# Reading a nanobody interface, mutation by mutation

What does the starting design look like, and how does it sit on its target? The target is a phospholipase D-like domain-containing protein, possibly shown as one domain only. The binder is a nanobody, numbered sequentially along the chain shown. Everything here, structures and outcomes alike, is computed, and nothing has been measured.

Target sequence: MSRGRRIDDILQPLTRQSYQYFLGNGLHTLGLLGWILSQTGRADVWVSTFSTSDAFCSGFLNLRKKGLIEKASLVADLKASRKTMQLAKLMSSCFDNVYLAQNHSKIVLVQNERWTVSVISSQNQTYGDRAECTMVTTSQQAFLDLYTGLDKIIKKSVDLNGLFERVASKDRGRGEAHDDSGGDFRPFGY

Starting nanobody sequence: DVQLVESGGGLVQPGGSLRLSCAYSGSIYLVYNTDWYRQAPGKERELVAGIGEGSGGYADSTNYADSVKGRFTISRDSAKNTVYLQMNSLKPEDTAVYYCNAGVLRHFERYDYWGQGTQVTVSS

A model of the two together, with the target as the first chain:
Amino acid sequence: MSRGRRIDDILQPLTRQSYQYFLGNGLHTLGLLGWILSQTGRADVWVSTFSTSDAFCSGFLNLRKKGLIEKASLVADLKASRKTMQLAKLMSSCFDNVYLAQNHSKIVLVQNERWTVSVISSQNQTYGDRAECTMVTTSQQAFLDLYTGLDKIIKKSVDLNGLFERVASKDRGRGEAHDDSGGDFRPFGY
Amino acid sequence: DVQLVESGGGLVQPGGSLRLSCAYSGSIYLVYNTDWYRQAPGKERELVAGIGEGSGGYADSTNYADSVKGRFTISRDSAKNTVYLQMNSLKPEDTAVYYCNAGVLRHFERYDYWGQGTQVTVSS
């Protein structure tokens, strides 16, 4: 099996470098996540992105089926809501929580008992053939700062988990009625 | 689960010193803050000192109650999963049970844990 350019040729093992950077082509966030999890083992994963794709979600689900992901959450932008709803069944298989917010950040957080890993990238979880900037760090301070920012974003977001359940009910026939009209989405409170 | 164990309390004369320890064990994940509280008989539990993960390029952030500033120093040893409270120039009014509290980030949630306490007695 060939993987083209290897991440090991671009980045050092997480134990060797607390902060690493890459500017260029060919370092894709899904592959990077798999590479991180191969070193950390099973972990919680938080993904924040503007939008996502079938390919990213299918690859993420594969990592989950391999037992590498404990809890998973997604934060996507409000402008990506239609695309997110079109992928509702796949999203619910990938993520325990899905939120929509005013969000242009592109980060991945990975945590377990031994590791805190943060990825900041210019890359969305969609197709692209551009040079992208990526930072990977094991700093606990960086992780906490980014988590705190995500937590604030999530508190002002629309929680889609209940909506995914209502959509699944409709697909099975005359289950529970659901009214998507109006602005009754609930943001997280403070 | 996370367990906190305090130690280092005891009986000491006024002007003396003690070092308290708070050791974490269990499913720790990330401890973002550790506080020492104390409670004297008949009084409410009060914050004494706290230490947290630094933000924006700082290693640690510390704070102290006015009554202990200059006498007490909080520090941590991350390799040992332990936070220390160095108490110098102890006074009878420092007599209390001292409790450790830890804020833990686990599974994208914040949790608080408490130790059982350690007695500090300052008397002649």
């Amino acid at each position: 099996m060939s993987r083209g350019r290897r991440i090991d040729d671009i980045l050092q093992p997480l134990t060797r470098q607390s902060y690493q950077y890459f500017l260029g082509n060919g370092l894709h966030t899904l592959g990077l996540l798999g590479w991180i999890l191969s070193q950390t083992g099973r972990a919680d994963v938080w993904v924040s992105t503007f939008s996502t794709s079938d390919a990213f979600c299918s690859g993420f689900l594969n990592l989950r089926k391999k037992g590498l992901i404990e809890k998973a959450s997604l934060v996507a932008d409000l402008k990506a809501s239609r695309k997110t709803m079109q992928l509702a069944k796949l999203m619910s298989s990938c993520f325990d929580n899905v939120y929509l917010a005013q969000n242009h950040s592109k980060i991945v957080l990975v945590q377990n008992e031994r590791w805190t890993v943060s990825v900041i990238s210019s890359q969305n979880q969609t197709y692209g053939d551009r040079a992208e900037c990526t930072m990977v760090t094991t700093s606990q301070q960086a992780f906490l700062d980014l988590y705190t920012g995500l937590d604030k974003i999530i508190k002002k977001s629309v929680d889609l988990n209940g909506l995914f359940e209502r959509v699944a009910s409709k697909d099975r026939g005359r289950g529970e009625a659901h009214d998507d009209s109006g602005g009754d989405f609930r943001p997280f409170g403070y | 689960d996370v367990q906190l164990v305090e130690s280092g309390g005891g009986l000491v004369q006024p002007g003396g010193s003690l070092r308290l320890s708070c050791a974490y064990s269990g499913s720790i994940y990330l401890v973002y803050n550790t506080d020492w509280y104390r409670q004297a008989p008949g009084k409410e539990r009060e914050l004494v000192a706290g230490i947290g993960e630094g933000s924006g390029g700082y290693a640690d952030s510390t704070n102290y109650a006015d009554s202990v500033k200059g006498r007490f120093t909080i520090s941590r040893d991350s390799a040992k999963n332990t936070v220390y409270l160095q108490m110098n120039s102890l006074k009878p009014e420092d007599t209390a049970v001292y409790y450790c509290n830890a804020g833990v980030l686990r599974h994208f949630e914040r949790y608080d844990y408490w130790g059982q306490g350690t007695q500090v007695t300052v008397s002649s």

In the starting model, all three CDRs touch the target. In CDR1, Tyr29 lies against target Gln111, Asn112 and Glu113, while Leu30 reaches target Gln140 and Leu144. CDR2 sits over the target helix holding Gln141, Leu144 and Asp145. In CDR3, Phe108 packs on target Trp46 and Tyr147, His107 hydrogen-bonds to Asp44, and Arg110 hydrogen-bonds to Thr148. This design is the first template; each variant is compared with the best design so far.

## Glu53Leu

Is Glu53Leu, in CDR2, a neutral change as far as binding goes?

Result: No, Glu53Leu is predicted to be beneficial, by a large margin, and becomes the template. Glu53 packs on target Leu144; Leu53 still does, and also covers Gln140 and Gln141. A likely reason is that a greasy side chain suits Leu144 better than a charged one.

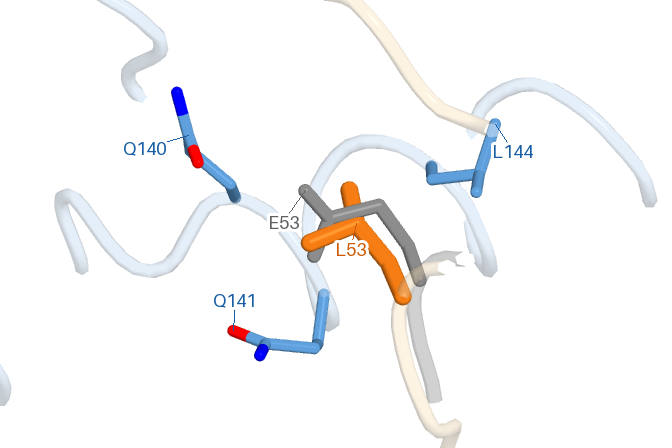
Close-up of Glu53Leu, with the old side chain gray, the new one orange, and target Gln140, Gln141 and Leu144 blue. In every panel, a dashed line is a polar contact in that particular model; the text follows the consensus of the predictions, so the two can differ.

## Ser55Ala

Does Ser55Ala, also in CDR2, sacrifice binding strength?

Result: No, with Ser55Ala the predicted strength is preserved, at about the template's level, and the template stays. Ser55 only grazes target Asp145 here, and Ala55 has no lasting contact. Presumably there is little to lose from so slight a touch.

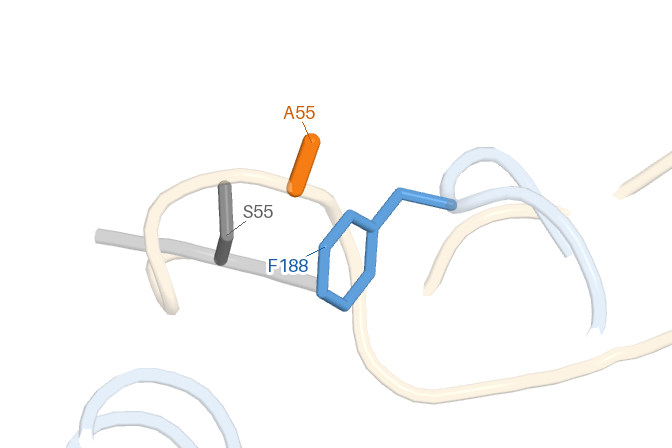
Close-up of Ser55Ala, the old binder laid onto the new pose, with target Phe188 drawn.

## Tyr29His

Predict the outcome of Tyr29His, in CDR1, on complex formation with the target.

Result: With Tyr29His, complex formation is predicted to be strongly disfavoured, so the mutation is dropped. Tyr29 spreads over target Gln111, Asn112 and Glu113, whereas His29 keeps only Glu113. Binder His107 also stops packing on Asp44. The smaller ring probably covers too little of this surface.

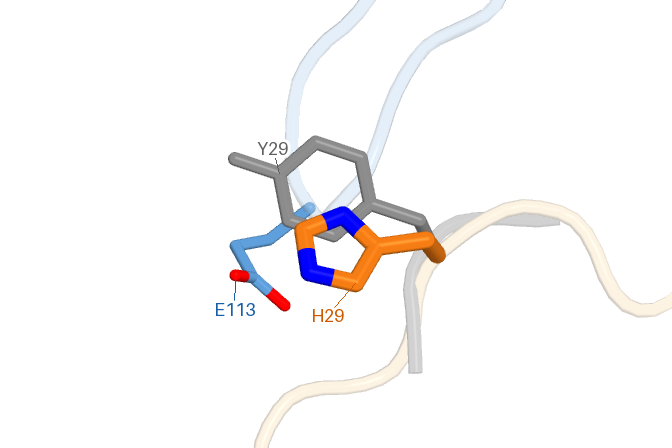
Close-up of Tyr29His, the old binder laid onto the new pose, with target Glu113 drawn.

## Tyr29His + Gly54His

Predict the consequence of Tyr29His + Gly54His, in CDR1 and CDR2, for target engagement.

Result: Tyr29His + Gly54His probably gives much weaker engagement, and the template is kept. Tyr29 has the broad contact already described, while Gly54 merely skims target Gln141. The model cannot place either histidine reliably, so the contacts offer no explanation. The pair also leaves the share of Gly54His unresolved.

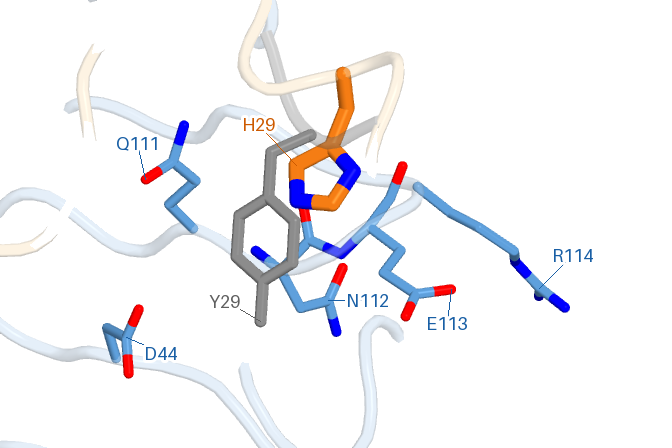
Close-up of Tyr29His in the double variant, laid onto the earlier design's pose, with target Asp44, Gln111, Asn112, Glu113 and Arg114 drawn.

## Gly54Ala + Phe108Asn

Relative to the template, would Gly54Ala + Phe108Asn, in CDR2 and CDR3, be expected to raise or lower binding to the target?

Result: Gly54Ala + Phe108Asn would lower it, most likely by a lot, and is not adopted. Phe108 packs among target Asp44, Val45, Trp46, Leu109, Phe143 and Tyr147, with a backbone hydrogen bond to Tyr147; Gly54 has only a faint contact with Gln141. Neither new residue is placed with confidence. Replacing an aromatic ring with a polar side chain in this pocket is a plausible cause, though the pair does not isolate it.

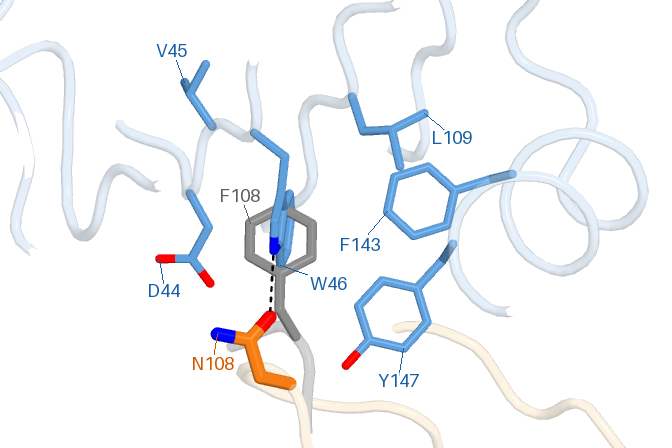
Close-up of Phe108Asn, with target Asp44, Val45, Trp46, Leu109, Phe143 and Tyr147 drawn.

## Arg110Asn

Is Arg110Asn, in CDR3, a neutral change as far as binding goes?

Result: No, Arg110Asn is predicted to be severely detrimental, and the template stands. Arg110 packs on target Tyr147 and hydrogen-bonds to Thr148; Asn110 holds neither. Small gains elsewhere, such as binder Ser27 against Glu113, do not make up for it. Asparagine is probably too short to replace arginine's reach.

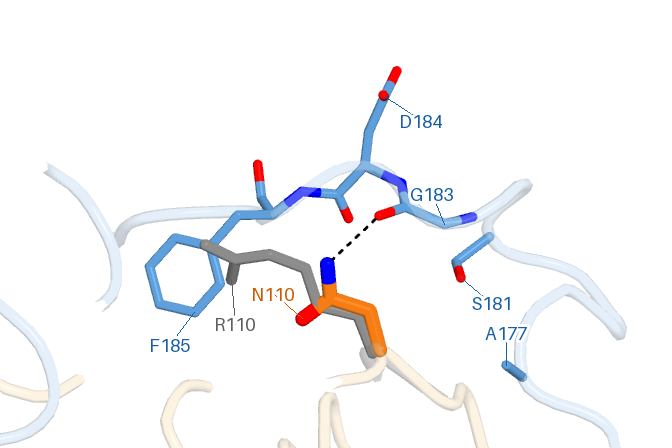
Close-up of Arg110Asn, the old binder laid onto the new pose, with target Ala177, Ser181, Gly183, Asp184 and Phe185 drawn.

## Gly56Val + Asp112Asn

Does Gly56Val + Asp112Asn, in CDR2 and CDR3, sacrifice binding strength?

Result: No, with Gly56Val + Asp112Asn the predicted strength improves plainly, and the pair enters the template. Val56 keeps Gly56's backbone hydrogen bond to target Asp145 and adds packing on Gln141 and Ala142. Residue 112 has no steady contact before or after. Ser55 now hydrogen-bonds to Asp145. The added nonpolar surface of valine may help, but the two mutations are not separated here.

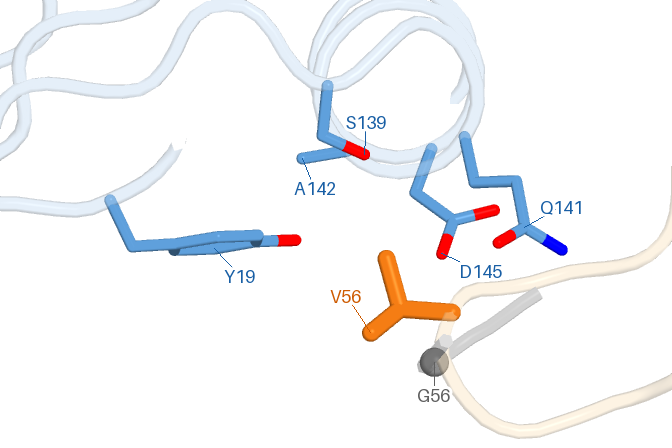
Close-up of Gly56Val, with target Tyr19, Ser139, Gln141, Ala142 and Asp145 drawn.

## Ser55His

Predict the outcome of Ser55His, in CDR2, on complex formation with the target.

Result: Ser55His is predicted to leave complex formation about unaffected, and the template does not change. His55 retains both of Ser55's hydrogen bonds, from its backbone to target Gln141 and to Asp145, and packs on Asp145 as well. The pose shifts somewhat. Keeping a polar partner for Asp145 is probably why little changes.

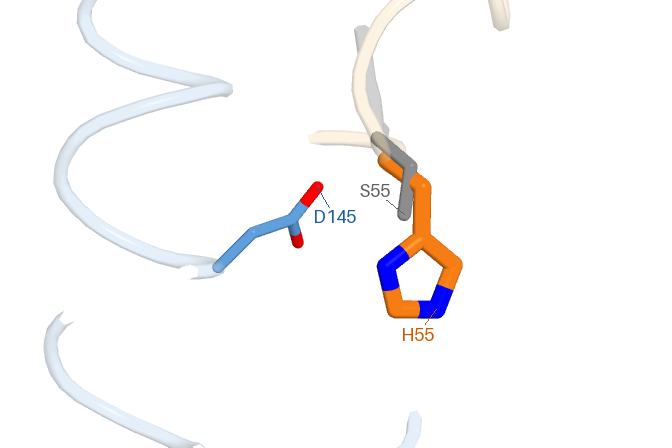
Close-up of Ser55His, the old binder laid onto the new pose, with target Asp145 drawn.

## Leu30Trp

Predict the consequence of Leu30Trp, in CDR1, for target engagement.

Result: Leu30Trp probably brings much weaker engagement, and Leu30 remains in the template. Leu30 packs on target Gln140 and Leu144. Trp30 has no reliably modelled position, so its contacts cannot be compared; its much larger side chain may simply not fit.

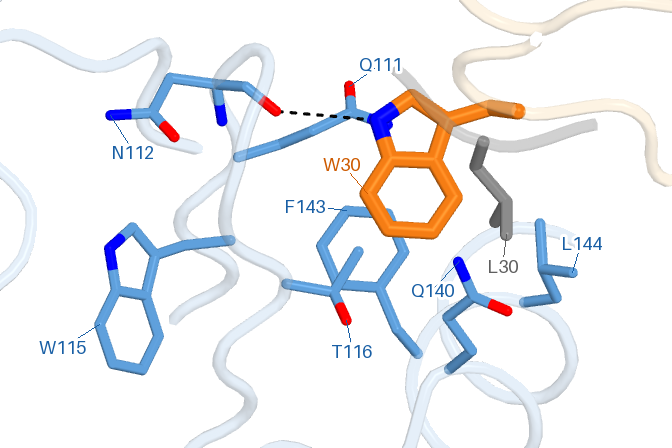
Close-up of Leu30Trp, with target Gln111, Asn112, Trp115, Thr116, Gln140, Phe143 and Leu144 drawn.

## Asn33Ala + Arg106Lys

Relative to the template, would Asn33Ala + Arg106Lys, in CDR1 and CDR3, be expected to raise or lower binding to the target?

Result: Asn33Ala + Arg106Lys would raise it, most likely by a clear step, and becomes the new template. Asn33 has no steady contact, while Ala33 packs on target Arg186 and Tyr190. Lys106 grazes Gln111 just as Arg106 does. The pose shifts, and binder Asp35 gains a salt bridge with Arg186 while Leu47 packs on Pro187. The smaller alanine may allow this closer fit, but the pair is not separated.

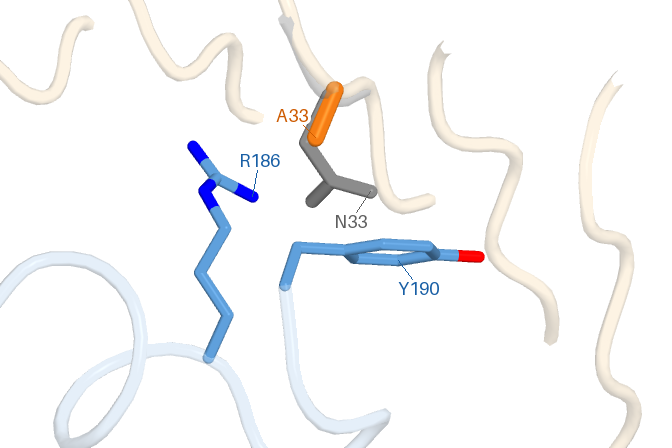
Close-up of Asn33Ala, the old binder laid onto the new pose, with target Arg186 and Tyr190 drawn.

## Asn112Asp

Is Asn112Asp, in CDR3, a neutral change as far as binding goes?

Result: Yes, Asn112Asp is predicted to be about neutral, and the template keeps Asn112. In the current pose Asn112 packs on target Phe185 and hydrogen-bonds to Arg186; Asp112 shows no steady contact. Those contacts seem to contribute little to predicted binding.

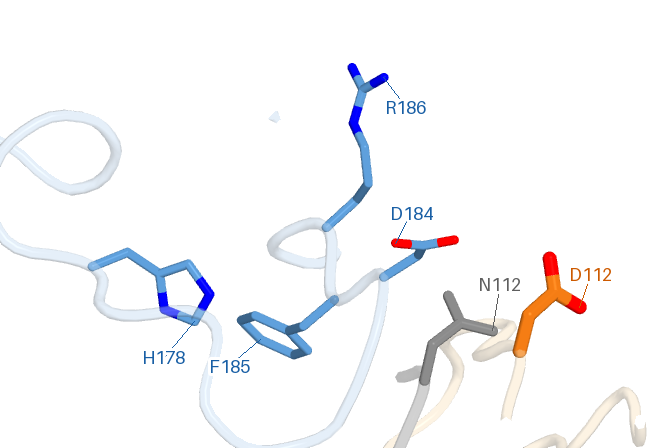
Close-up of Asn112Asp, with target His178, Asp184, Phe185 and Arg186 drawn.

## Val56Pro

Does Val56Pro, in CDR2, sacrifice binding strength?

Result: Yes, Val56Pro is predicted to sacrifice a plain amount of strength, and Val56 stays. Pro56 still packs on target Gln141 and Ala142 but loses the backbone hydrogen bond to Asp145, and binder Leu53 no longer packs on Gln141. Proline's ring, which limits backbone hydrogen bonding, is the likely cause.

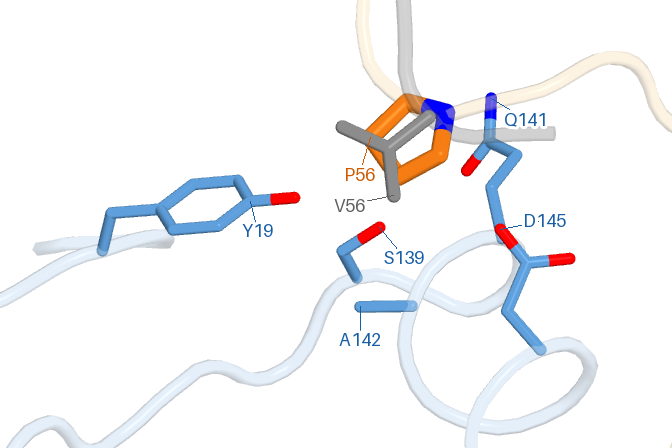
Close-up of Val56Pro, with target Tyr19, Ser139, Gln141, Ala142 and Asp145 drawn.

## Phe108Pro + Tyr111His

Predict the outcome of Phe108Pro + Tyr111His, both in CDR3, on complex formation with the target.

Result: With Phe108Pro + Tyr111His, complex formation is predicted to be strongly disfavoured, and neither is kept. Phe108 packs on target Asp44, Val45, Trp46 and Tyr147; Pro108 makes only fleeting contact with Lys71 and Tyr147. Tyr111's faint touch on His178 vanishes too. Nearby, binder His107 loses its hydrogen bonds to Asp44 and Arg110 leaves Tyr147. Losing the aromatic ring probably matters most, though the mutations come together.

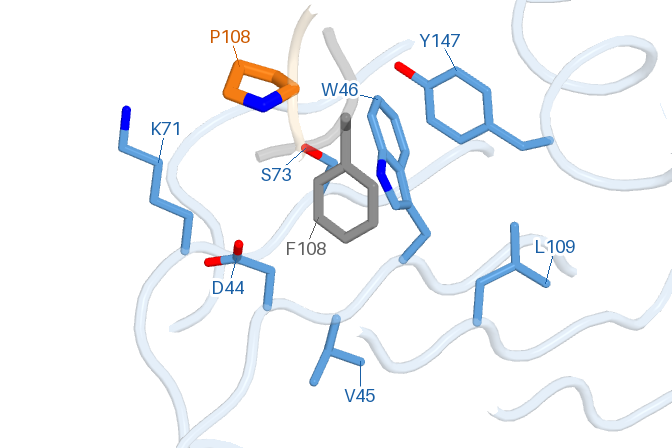
Close-up of Phe108Pro, with target Asp44, Val45, Trp46, Lys71, Ser73, Leu109 and Tyr147 drawn.

## Ser55Ile

Predict the consequence of Ser55Ile, in CDR2, for target engagement.

Result: Ser55Ile probably means weaker engagement, by a plain margin, and the template is unchanged. Ile55 keeps the backbone hydrogen bond to target Gln141 but swaps the one to Asp145 for mere packing. Ala33 also leaves Arg186, and Leu53 leaves Gln141. A greasy side chain is probably a poor partner for a charged aspartate.

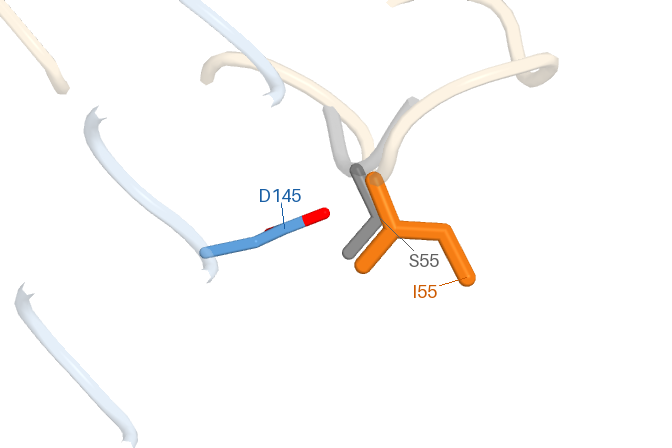
Close-up of Ser55Ile, with target Asp145 drawn.

## Gly57Val

Relative to the template, would Gly57Val, in CDR2, be expected to raise or lower binding to the target?

Result: Gly57Val would lower it, most likely by a plain amount, so Gly57 is retained. Gly57 itself only skims target Gln141, and Val57 has no steady contact. The neighbours change more: Gly54 and Ser55 lose their backbone hydrogen bonds to Gln141, and Ser55 loses Asp145. Valine's extra bulk may disturb the loop.

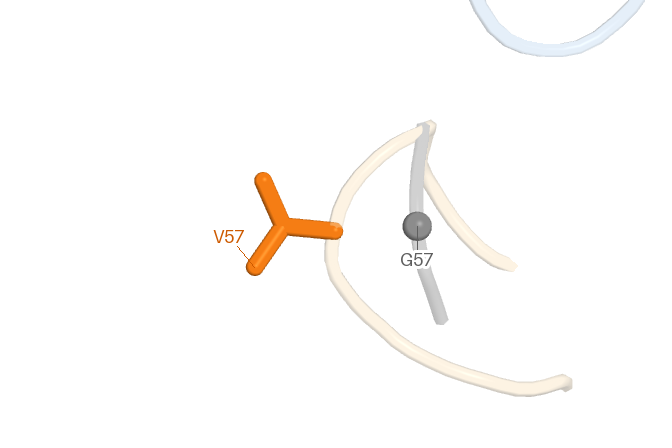
Close-up of Gly57Val, with no target residue close enough to be drawn.

## Tyr29Lys + Ile51Thr

Is Tyr29Lys + Ile51Thr, in CDR1 and CDR2, a neutral change as far as binding goes?

Result: No, Tyr29Lys + Ile51Thr is predicted to be highly detrimental, and the template holds. Lys29 packs on target Glu113, Arg114 and Thr116 instead of Tyr29's Gln111, Asn112 and Glu113, though its backbone hydrogen-bonds to Gln111. Ile51's slight touch on Tyr190 disappears. The pose shifts, and both Leu30 and Leu53 leave Gln140. Placing lysine beside like-charged Arg114 may contribute, but the pair hides each share.

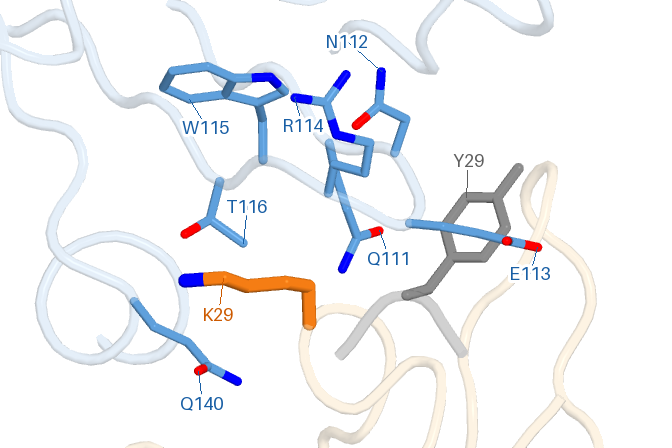
Close-up of Tyr29Lys, with target Gln111, Asn112, Glu113, Arg114, Trp115, Thr116 and Gln140 drawn.

## Leu30Phe + Leu53Phe

Does Leu30Phe + Leu53Phe, in CDR1 and CDR2, sacrifice binding strength?

Result: Yes, Leu30Phe + Leu53Phe is predicted to sacrifice a great deal of strength, and both leucines stay. Leu30 packs on target Gln140, and Leu53 on Gln140, Gln141 and Leu144. Neither phenylalanine is positioned dependably, so the contacts do not explain the drop. The larger rings may be hard to accommodate.

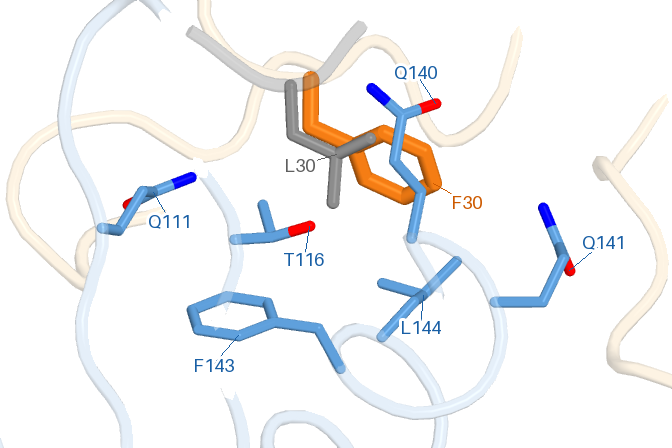
Close-up of Leu30Phe, with target Gln111, Thr116, Gln140, Gln141, Phe143 and Leu144 drawn.

## Asn101Glu + Arg110Val

Predict the outcome of Asn101Glu + Arg110Val, both in CDR3, on complex formation with the target.

Result: With Asn101Glu + Arg110Val, complex formation is predicted to be plainly disfavoured, and the template survives. Asn101's hydrogen bond to target Arg186 is lost, as is Arg110's to Thr148; Val110 just brushes Tyr147. The pose shifts, and Ala33 and Asp35 both lose Arg186. Valine cannot supply arginine's polar contact, a probable factor, but the two mutations are not separated.

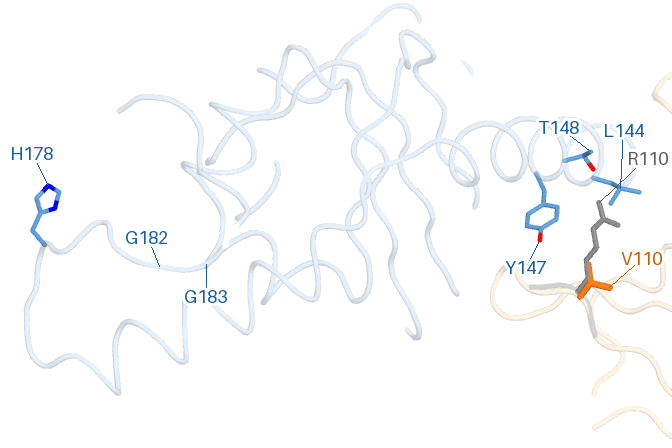
Close-up of Arg110Val, with target Leu144, Tyr147, Thr148, His178, Gly182 and Gly183 drawn.

## The overall best design

Which design leads in the end? It is the template formed with Asn33Ala + Arg106Lys, which also carries Glu53Leu and Gly56Val + Asp112Asn. It is predicted to bind far better than the starting design.

Final nanobody sequence: DVQLVESGGGLVQPGGSLRLSCAYSGSIYLVYATDWYRQAPGKERELVAGIGLGSVGYADSTNYADSVKGRFTISRDSAKNTVYLQMNSLKPEDTAVYYCNAGVLKHFERYNYWGQGTQVTVSS

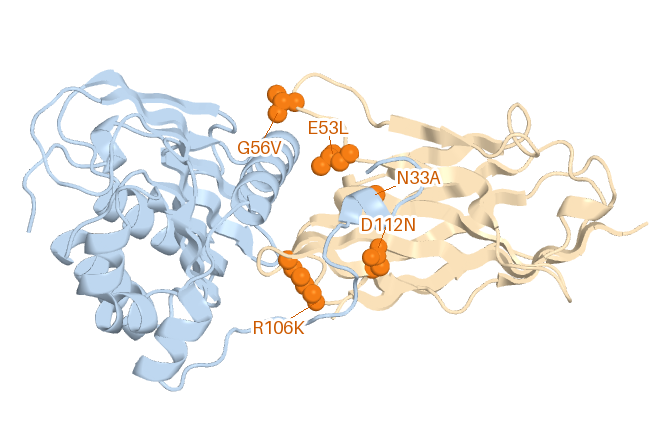
The whole final complex, target pale blue and binder pale orange, with the side chains that differ from the start as orange spheres.

## What this target wants from a binder

Which positions carry the interface, and what does each need? The predictions favor a tyrosine at 29, lying over target Gln111, Asn112 and Glu113; histidine alone there is strongly disfavoured. They favor leucine at 30, where tryptophan fares badly, and at 53, where it clearly beats glutamate beside Leu144. Phenylalanine at both positions together also does poorly.

At 55, a small or polar side chain is tolerated near target Asp145, while isoleucine is not. At 56, valine is preferred to proline; its advantage over glycine is likely but was seen only alongside Asp112Asn. Position 57 favors glycine over valine.

In CDR3, an aromatic residue at 108 appears to suit the pocket around Trp46 and Tyr147, although both replacements came with a second mutation. Arginine at 110 should stay, for Tyr147 and Thr148. Position 112 accepts asparagine or aspartate. Alanine at 33 looks promising against Arg186 and Tyr190, but its benefit is not separated from that of Arg106Lys.

What should be avoided? The predictions disfavor shortening the side chain at 110, oversized rings at 30, and greasy residues facing Asp145 from position 55.